# Designing a nanobody against NSD3

The target is a segment of the histone-lysine N-methyltransferase NSD3.

Target sequence: SNARKIKTEPKQMHEDYCFQCGDGGELVMCDKKDCPKAYHLLCLNLTQPPYGKWECPWHQCDECSSAAVSFCEFCPHSFCKDHEKGALVPSALEGRLCCSEHDPMAP

Starting nanobody, numbered sequentially along the chain: EVQLVESGGGQVETGGSLRLSCQASGSDFDYYWVAWFRQRPGKEREFVATISPDGDTTTYGSSVKGRFTISRDNAKSTVYLQMNSLKPEDTAVYYCYAGWRRSPSWGQGTQVTVSS

Structure prediction before any mutation:
Amino acid sequence: SNARKIKTEPKQMHEDYCFQCGDGGELVMCDKKDCPKAYHLLCLNLTQPPYGKWECPWHQCDECSSAAVSFCEFCPHSFCKDHEKGALVPSALEGRLCCSEHDPMAP
Amino acid sequence: EVQLVESGGGQVETGGSLRLSCQASGSDFDYYWVAWFRQRPGKEREFVATISPDGDTTTYGSSVKGRFTISRDNAKSTVYLQMNSLKPEDTAVYYCYAGWRRSPSWGQGTQVTVSS
């Protein structure tokens, strides 16, 4: 029918723990499409929730302001095309990529 | 995007040796750590070994350390797994893996069968 479509975006499922520290509590949620990550304000060094739509640090390279293309699966570290060389190691957990903050045998 | 093709599997007796190869196609092969995983019958896929982009750093799973050696030849876009002193427990499909961004590349696997 030509009835008015229900305005829907799929509700993003967000994790119930902070991606920075692993603990639960009050979390702000990343608004990037399909990103499930959530964070404590203090772990972001913020005192107030971000205004409007907000994308978390995982989407920006650790080394520069460029968009990240390679992502640690265990913390918010991430890398752009120019900085990804050698940065991520396949871990024993089904090859999930980890940065240098993690032991690849026990991420 | 990189594509990975494993080869060198086969049947071998206990105590024997095999060398697996992982041939990559695509750009930037020398940017990435490359790993071997294996899946034994009825088990989850498990880590075997990994090697740094320059080939200087390697890590091995405890069940294979001392018997297996990972190496790479970046001029040929190839990673090798030398498997010595093979045991029936090493029977598995062996997979090559490169951690490509959000689109990881797994090979199709090569079967290794170690007979008693």
């Amino acid at each position: 029918s030509n009835a008015r479509k229900i305005k829907t975006e799929p509700k993003q499922m967000h994790e119930d723990y902070c991606f920075q520290c692993g603990d639960g509590g009050e979390l702000v949620m990343c608004d990037k499409k399909d990103c499930p990550k959530a964070y404590h304000l203090l772990c972001l060094n913020l005192t107030q929730p971000p205004y409007g739509k907000w994308e978390c640090p995982w989407h920006q390279c650790d080394e520069c302001s460029s968009a990240a293309v390679s992502f640690c699966e265990f913390c918010p570290h991430s890398f752009c095309k120019d900085h990804e060389k050698g940065a991520l190691v396949p871990s024993a957990l089904e090859g999930r990529l980890c940065c240098s903050e993690h032991d690849p045998m026990a991420p | 995007e990189v594509q990975l093709v494993e080869s060198g599997g086969g049947q071998v007796e206990t105590g024997g040796s095999l060398r697996l190869s992982c041939q990559a196609s695509g750009s930037d092969f020398d940017y990435y750590w490359v790993a071997w995983f294996r899946q034994r019958p009825g088990k989850e896929r498990e880590f075997v070994a990994t090697i740094s982009p320059d080939g200087d750093t390697t890590t091995y799973g405890s069940s294979v350390k001392g018997r297996f050696t990972i190496s790479r030849d970046n001029a040929k876009s190839t990673v090798y797994l030398q498997m010595n002193s093979l045991k029936p427990e090493d029977t598995a499909v062996y997979y090559c893996y490169a951690g490509w961004r959000r689109s990881p590349s797994w090979g199709q696997g090569t079967q290794v069968t170690v007979s008693s």

Every structure and effect described here rests on computational prediction, not measurement.

## 1. Candidate Y31F+G99S

According to the prediction, Y31F+G99S leaves the nanobody about as good at holding the target as before. In the binder's CDR1 loop, Phe31 rests against target Lys85 as Tyr31 does, but loses the backbone hydrogen bond to target Gly86. Neighbouring Tyr32 also lets go of target Glu84. In CDR3, Ser99 gains packing against target Leu97, which may offset these losses. The starting design remains the template, the best design so far and the basis for further mutations.

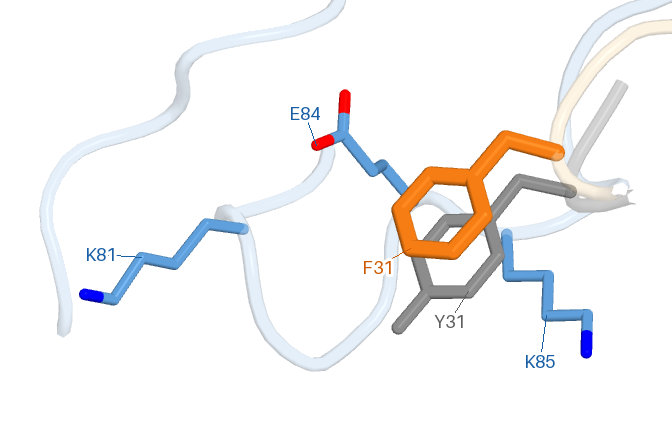
Y31F beside target Lys81, Glu84 and Lys85, with the old side chain gray, the new one orange and target residues blue. Only one of the repeated predictions is pictured each time, with dashes for its possible hydrogen bonds; the text goes by what most predictions agree on, which may be fewer bonds.

## 2. Candidate Y31N+Y32F

Y31N+Y32F is predicted to be a better binder. The smaller, polar Asn31 keeps both the contact with target Lys85 and the backbone hydrogen bond to target Gly86. Binder Phe32, lacking tyrosine's hydroxyl, gives up a hydrogen bond to target Glu84 but still lies against it. No new contact explains the gain, and neither mutation can be credited alone. Both enter the template.

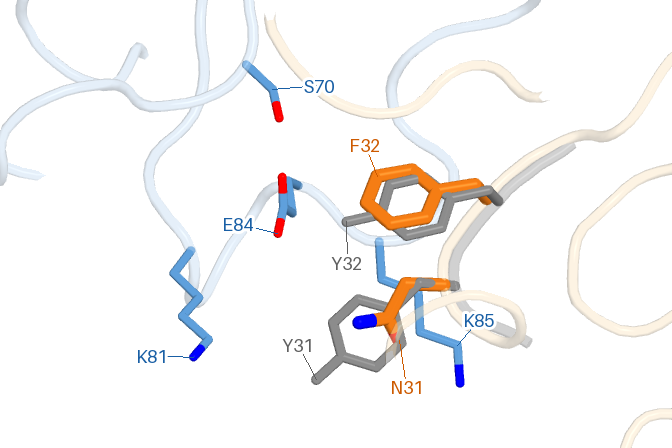
Y31N+Y32F near target Ser70, Lys81, Glu84 and Lys85.

## 3. Candidate F32I+Y97W

For F32I+Y97W, computed binding shows a large loss relative to the template. The mutations replace the ring lying against target Glu84 with a branched chain, and enlarge the CDR3 residue that meets target Pro90 and Gly95. Either could spoil the fit, but the candidate has no reliable modelled placement to show how. The template is unchanged.

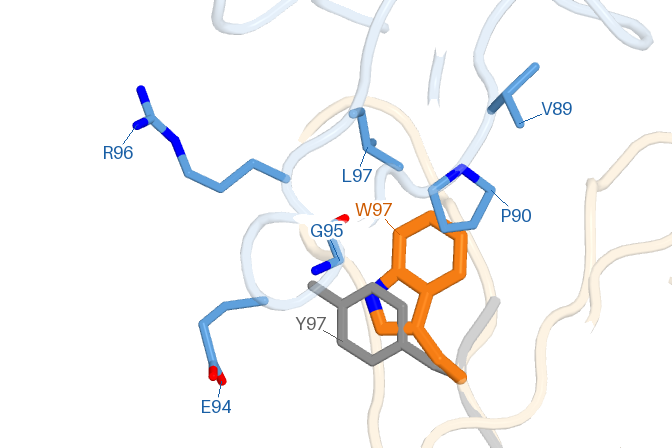
Y97W overlaid on the template's pose, near target Pro90, Glu94 and Gly95.

## 4. Candidate W33Y+Y97R+G99A

The prediction has W33Y+Y97R+G99A holding the target better. Binder Tyr33, in CDR1, keeps tryptophan's packing against target Gly86 and Val89, though not its hydrogen bond to the Gly86 backbone. Binder Arg97 touches target Gly95 but no longer Pro90.

Where binder Gly99 only grazes the surface, the methyl group of Ala99 adds enough bulk to meet target Leu88, Val89 and Pro90. The binder's framework residue Phe37 also gains contacts with target Pro90 and Ser91. Closer packing on this largely hydrophobic stretch may explain the gain, although no mutation is isolated. All three carry forward.

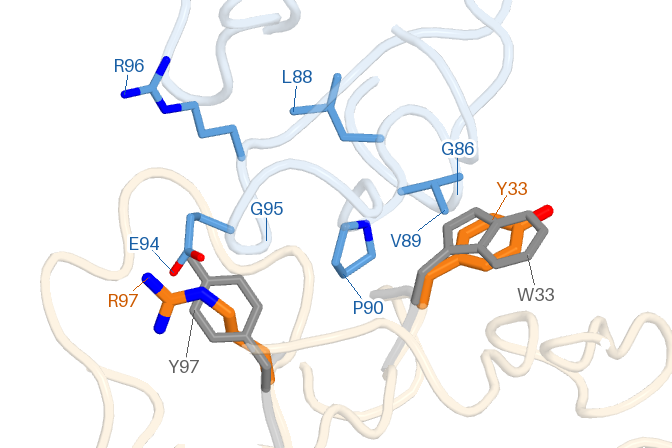
W33Y+Y97R along target Gly86, Val89, Pro90 and Gly95.

## 5. Candidate N31L+Y33F+R97Y

N31L+Y33F+R97Y is expected to be a far worse binder, and the template stands. The binder loses an amide beside target Lys85, a hydroxyl from the ring on target Gly86 and Val89, and a positive charge by target Gly95. These polar groups may matter, but without a dependable model of the complex the cause stays open.

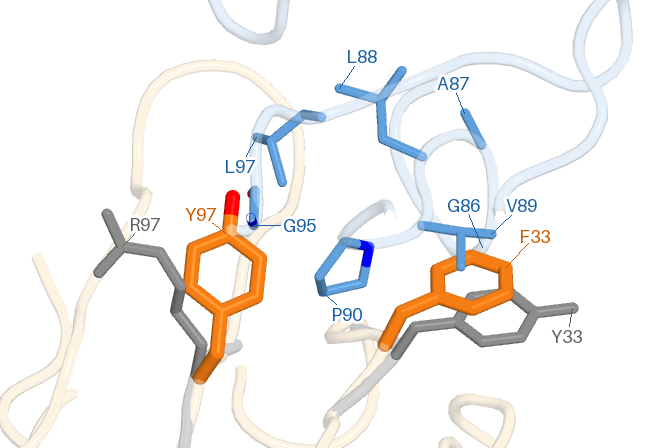
Y33F+R97Y superimposed on the template's pose, with target Gly86, Val89, Pro90 and Gly95.

## 6. Candidate N31R+A99G

When binding is computed for N31R+A99G, it falls far below that of the template. Binder Arg31 would bring a positive charge close to target Lys85, while Gly99 removes the methyl group facing target Leu88, Val89 and Pro90. Repulsion and lost packing are both plausible, though no trustworthy pose confirms either. Neither mutation is kept.

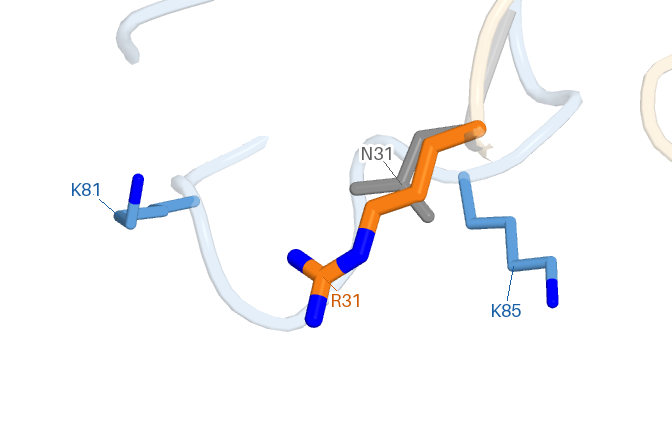
N31R placed on the template's pose, near target Lys81 and Lys85.

## 7. Candidate N31R+R97Y+R101G

By the prediction, N31R+R97Y+R101G makes the nanobody much worse at holding the target. In the template, CDR3 residue Arg101 lies against target Val69, Ser70 and Glu84 and forms a salt bridge with Glu84, despite the like charge of target Lys81 nearby. Glycine cannot supply those side-chain contacts. However, the residues facing target Lys85 and Gly95 change too, and the binder's placement is uncertain, so the loss cannot be apportioned. The template stays.

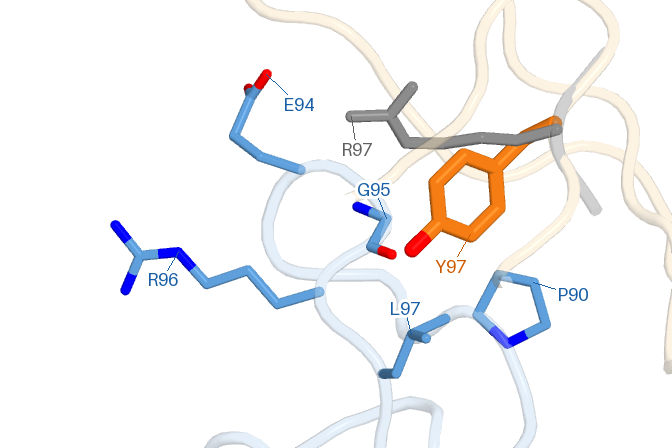
R97Y overlaid on the template's pose, beside target Pro90, Glu94 and Gly95.

## 8. Candidate F32Y+A99L

F32Y+A99L is modelled as a far poorer binder and is dropped. Binder Tyr32 restores a hydroxyl near target Glu84, and Leu99 puts a much larger group where alanine already reaches target Leu88, Val89 and Pro90. Crowding is a reasonable inference, but no convincing complex emerges to test it.

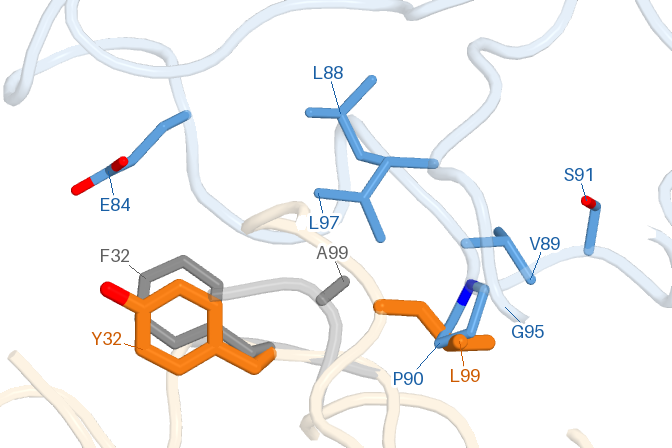
F32Y+A99L set on the template's pose, with target Glu84, Leu88, Val89 and Pro90.

## 9. Candidate F32Y+R97Y

Predicted binding for F32Y+R97Y shows a large loss, so the template is retained. Both mutations restore starting residues, one beside target Glu84 and one beside target Gly95, yet the candidate finds no reliable pose. Contacts cannot explain this. Since the starting design accommodates both tyrosines, their effect appears to depend on the surrounding binder residues.

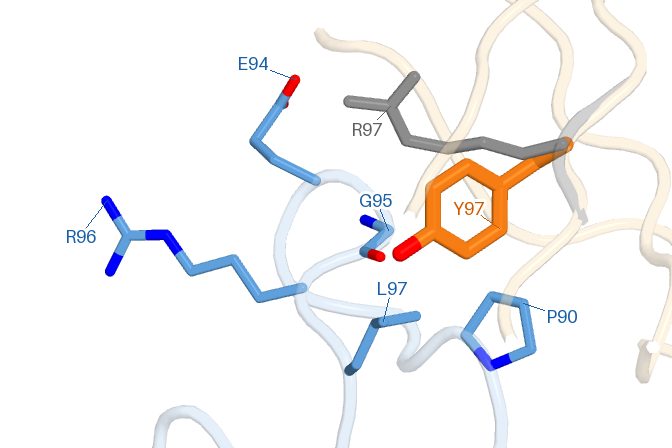
R97Y superimposed on the template's pose, near target Pro90, Gly95 and Arg96.

## 10. Candidate Y33H+A99P

According to the prediction, Y33H+A99P greatly weakens the hold on the target. Binder His33 keeps the packing against target Gly86 and Val89 and adds a hydrogen bond to the Gly86 backbone. Binder Pro99 still meets target Leu88 and Pro90, but trades Val89 for Leu97. These contacts do not account for so large a loss; proline's restricted backbone may suit CDR3 poorly. Both mutations are discarded.

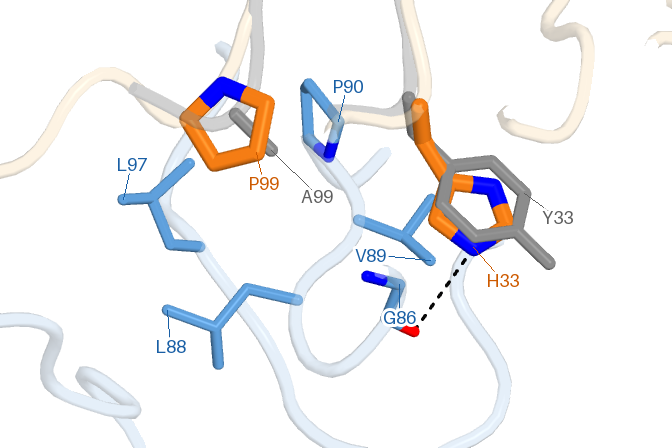
Y33H+A99P with target Gly86, Leu88, Val89, Pro90 and Leu97.

## 11. Candidate D28N+A35S

D28N+A35S is predicted to bind far less well, leaving the template as it is. In CDR1, Asp28 only brushes target Lys81, although its negative charge could attract that lysine from a distance. Binder Ala35 sits against target Pro90, a nonpolar partner less suited to serine's hydroxyl. Both explanations are tentative because the candidate cannot be placed with confidence.

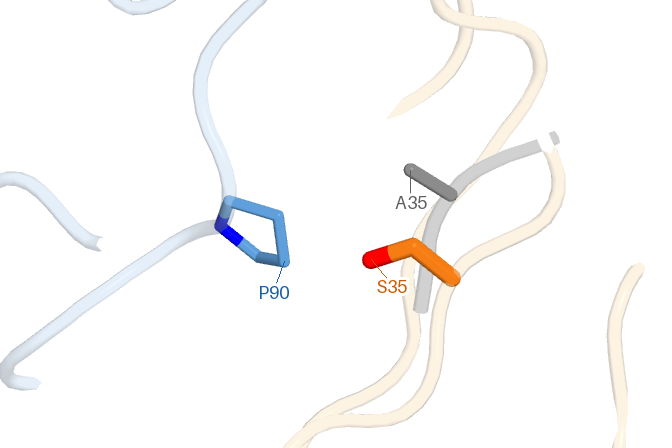
A35S beside target Pro90.

## 12. Candidate N31D+R101I

For N31D+R101I, the computed result is a loss of binding relative to the template. Binder Asp31 keeps asparagine's contacts and adds a salt bridge to target Lys85. Binder Ile101, however, loses arginine's packing and its salt bridge to target Glu84, and merely skims target Leu97. Binder Ala99 also slips away from target Leu88 and Val89. The losses seem to outweigh the new charge pair, and neither mutation carries forward.

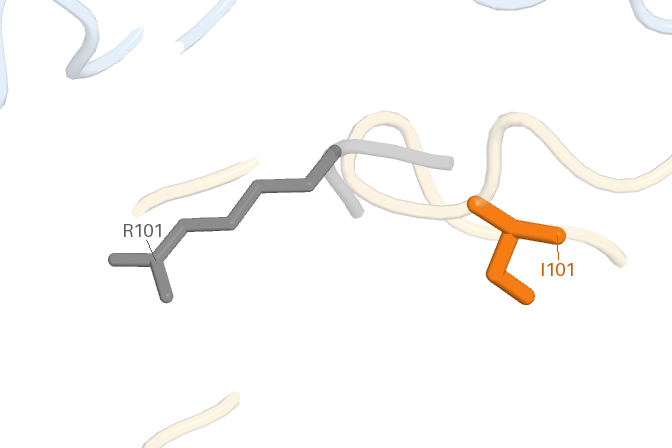
R101I with the template laid onto the candidate's pose, and no target residue close enough to draw.

## 13. Candidate T59I+W100T

In the prediction, T59I+W100T makes the nanobody better at holding the target. In CDR2, Thr59 has no consistent target contact, whereas the hydrophobic Ile59 settles against target Met105. In CDR3, Thr100 only grazes target Leu97, as tryptophan does.

The neighbouring binder arginines rearrange. Arg101 gives up target Val69 and its salt bridge to target Glu84, pairing with target Glu73 instead, while binder Arg102 takes over Glu84. Binder Phe37 loses target Ser91. The new packing and the charge pairing may both contribute, and the two mutations join the template together.

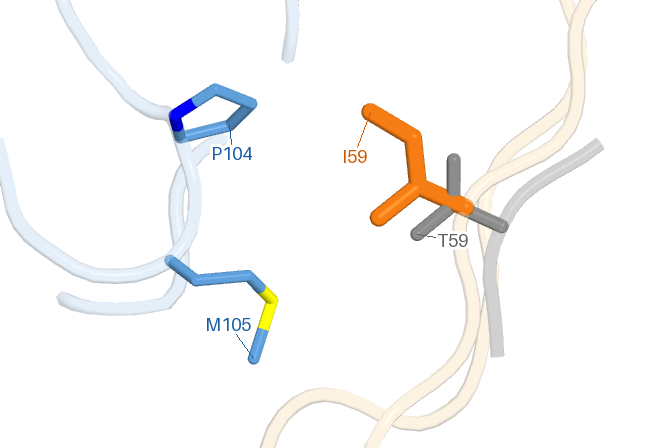
T59I near target Pro104 and Met105.

## 14. Candidate D30L+T50S+T100I

D30L+T50S+T100I is expected to give a much worse binder. The direct changes are small: binder position 30 (CDR1) loses a faint contact with target Lys85, position 50 (CDR2) loses one with target Pro90, and position 100 still skims target Leu97. Elsewhere, salt bridges disappear between binder Asp28 and target Lys81, and between binder Arg102 and target Glu84. This suggests that peripheral residues help position the charged ones. The template is kept.

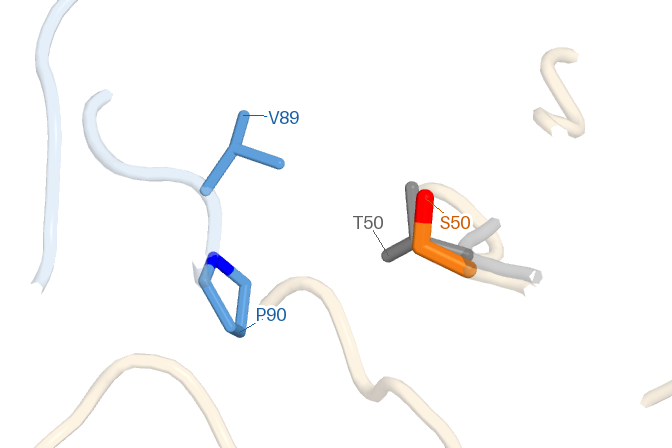
T50S near target Val89 and Pro90.

## 15. Candidate N31S+A99I

Modelled binding for N31S+A99I falls far short of the template's, and both mutations are set aside. Binder Ser31 shortens the side chain against target Lys85. Binder Ile99 introduces a bulky branch where alanine fits against target Val89 and Pro90. Crowding would agree with the Leu99 candidate, but there is no dependable pose to inspect.

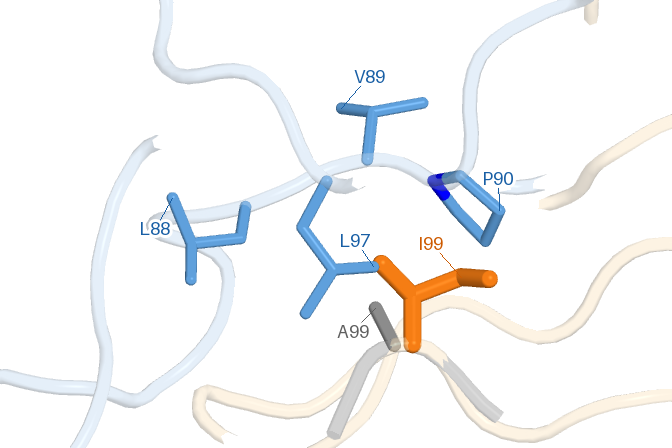
A99I overlaid on the template's pose, among target Leu88, Val89, Pro90 and Leu97.

## 16. Candidate Y33L+R101Y

The prediction has Y33L+R101Y holding the target far less well. Binder Leu33 removes the flat ring lying on target Gly86 and Val89, and the uncharged Tyr101 cannot form a salt bridge with target Glu73. Either could matter, but the modelled complex is too uncertain to distinguish them. The template is unchanged.

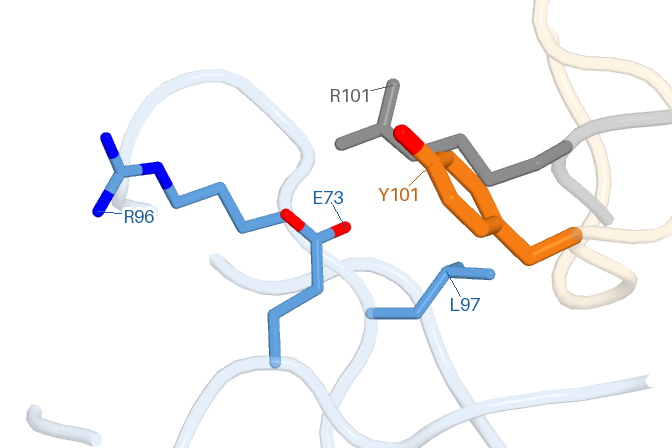
R101Y with target Glu73, Arg96 and Leu97.

## The resulting design and what the target wants

The best design is candidate 13, which carries Y31N+Y32F+W33Y+T59I+Y97R+G99A+W100T. It is predicted to bind far better than the starting nanobody, with moderate confidence in its modelled interface.

Final sequence: EVQLVESGGGQVETGGSLRLSCQASGSDFDNFYVAWFRQRPGKEREFVATISPDGDTTIYGSSVKGRFTISRDNAKSTVYLQMNSLKPEDTAVYYCRAATRRSPSWGQGTQVTVSS

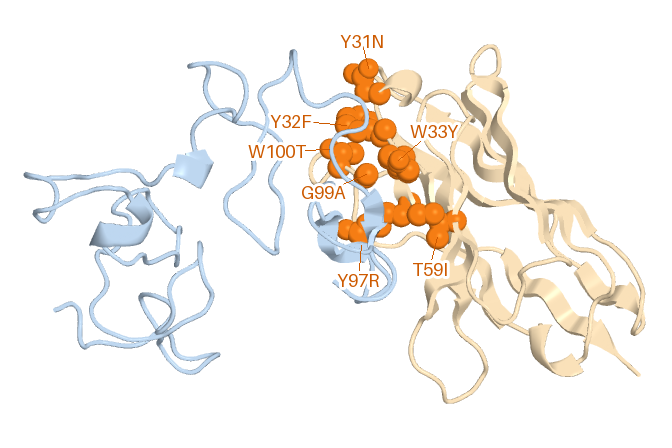
The final complex, with the target pale blue, the binder pale orange and side chains that differ from the start as orange spheres.

Along target Glu84 to Val89, the predictions favor a CDR1 with polar Asn31, whose backbone bonds to target Gly86, followed by aromatic Phe32 and Tyr33. Around target Val89 and Pro90, they favor small nonpolar binder residues, Ala35 and Ala99, alongside framework Phe37. Target Met105 takes hydrophobic partners, binder Phe47 and Ile59.

Complementary charges complete the modelled interface: binder Asp28, Arg101 and Arg102 pair with target Lys81, Glu73 and Glu84, respectively. Binder Arg97 is also favored over a return to tyrosine, although the final contacts do not show why.

Because every candidate combines mutations, preferences at single positions remain inferences. With that caution, the predictions favor avoiding bulky residues or proline at binder position 99, arginine at 31, the loss of charge at 28 or 101, and peripheral changes that disturb the salt bridges.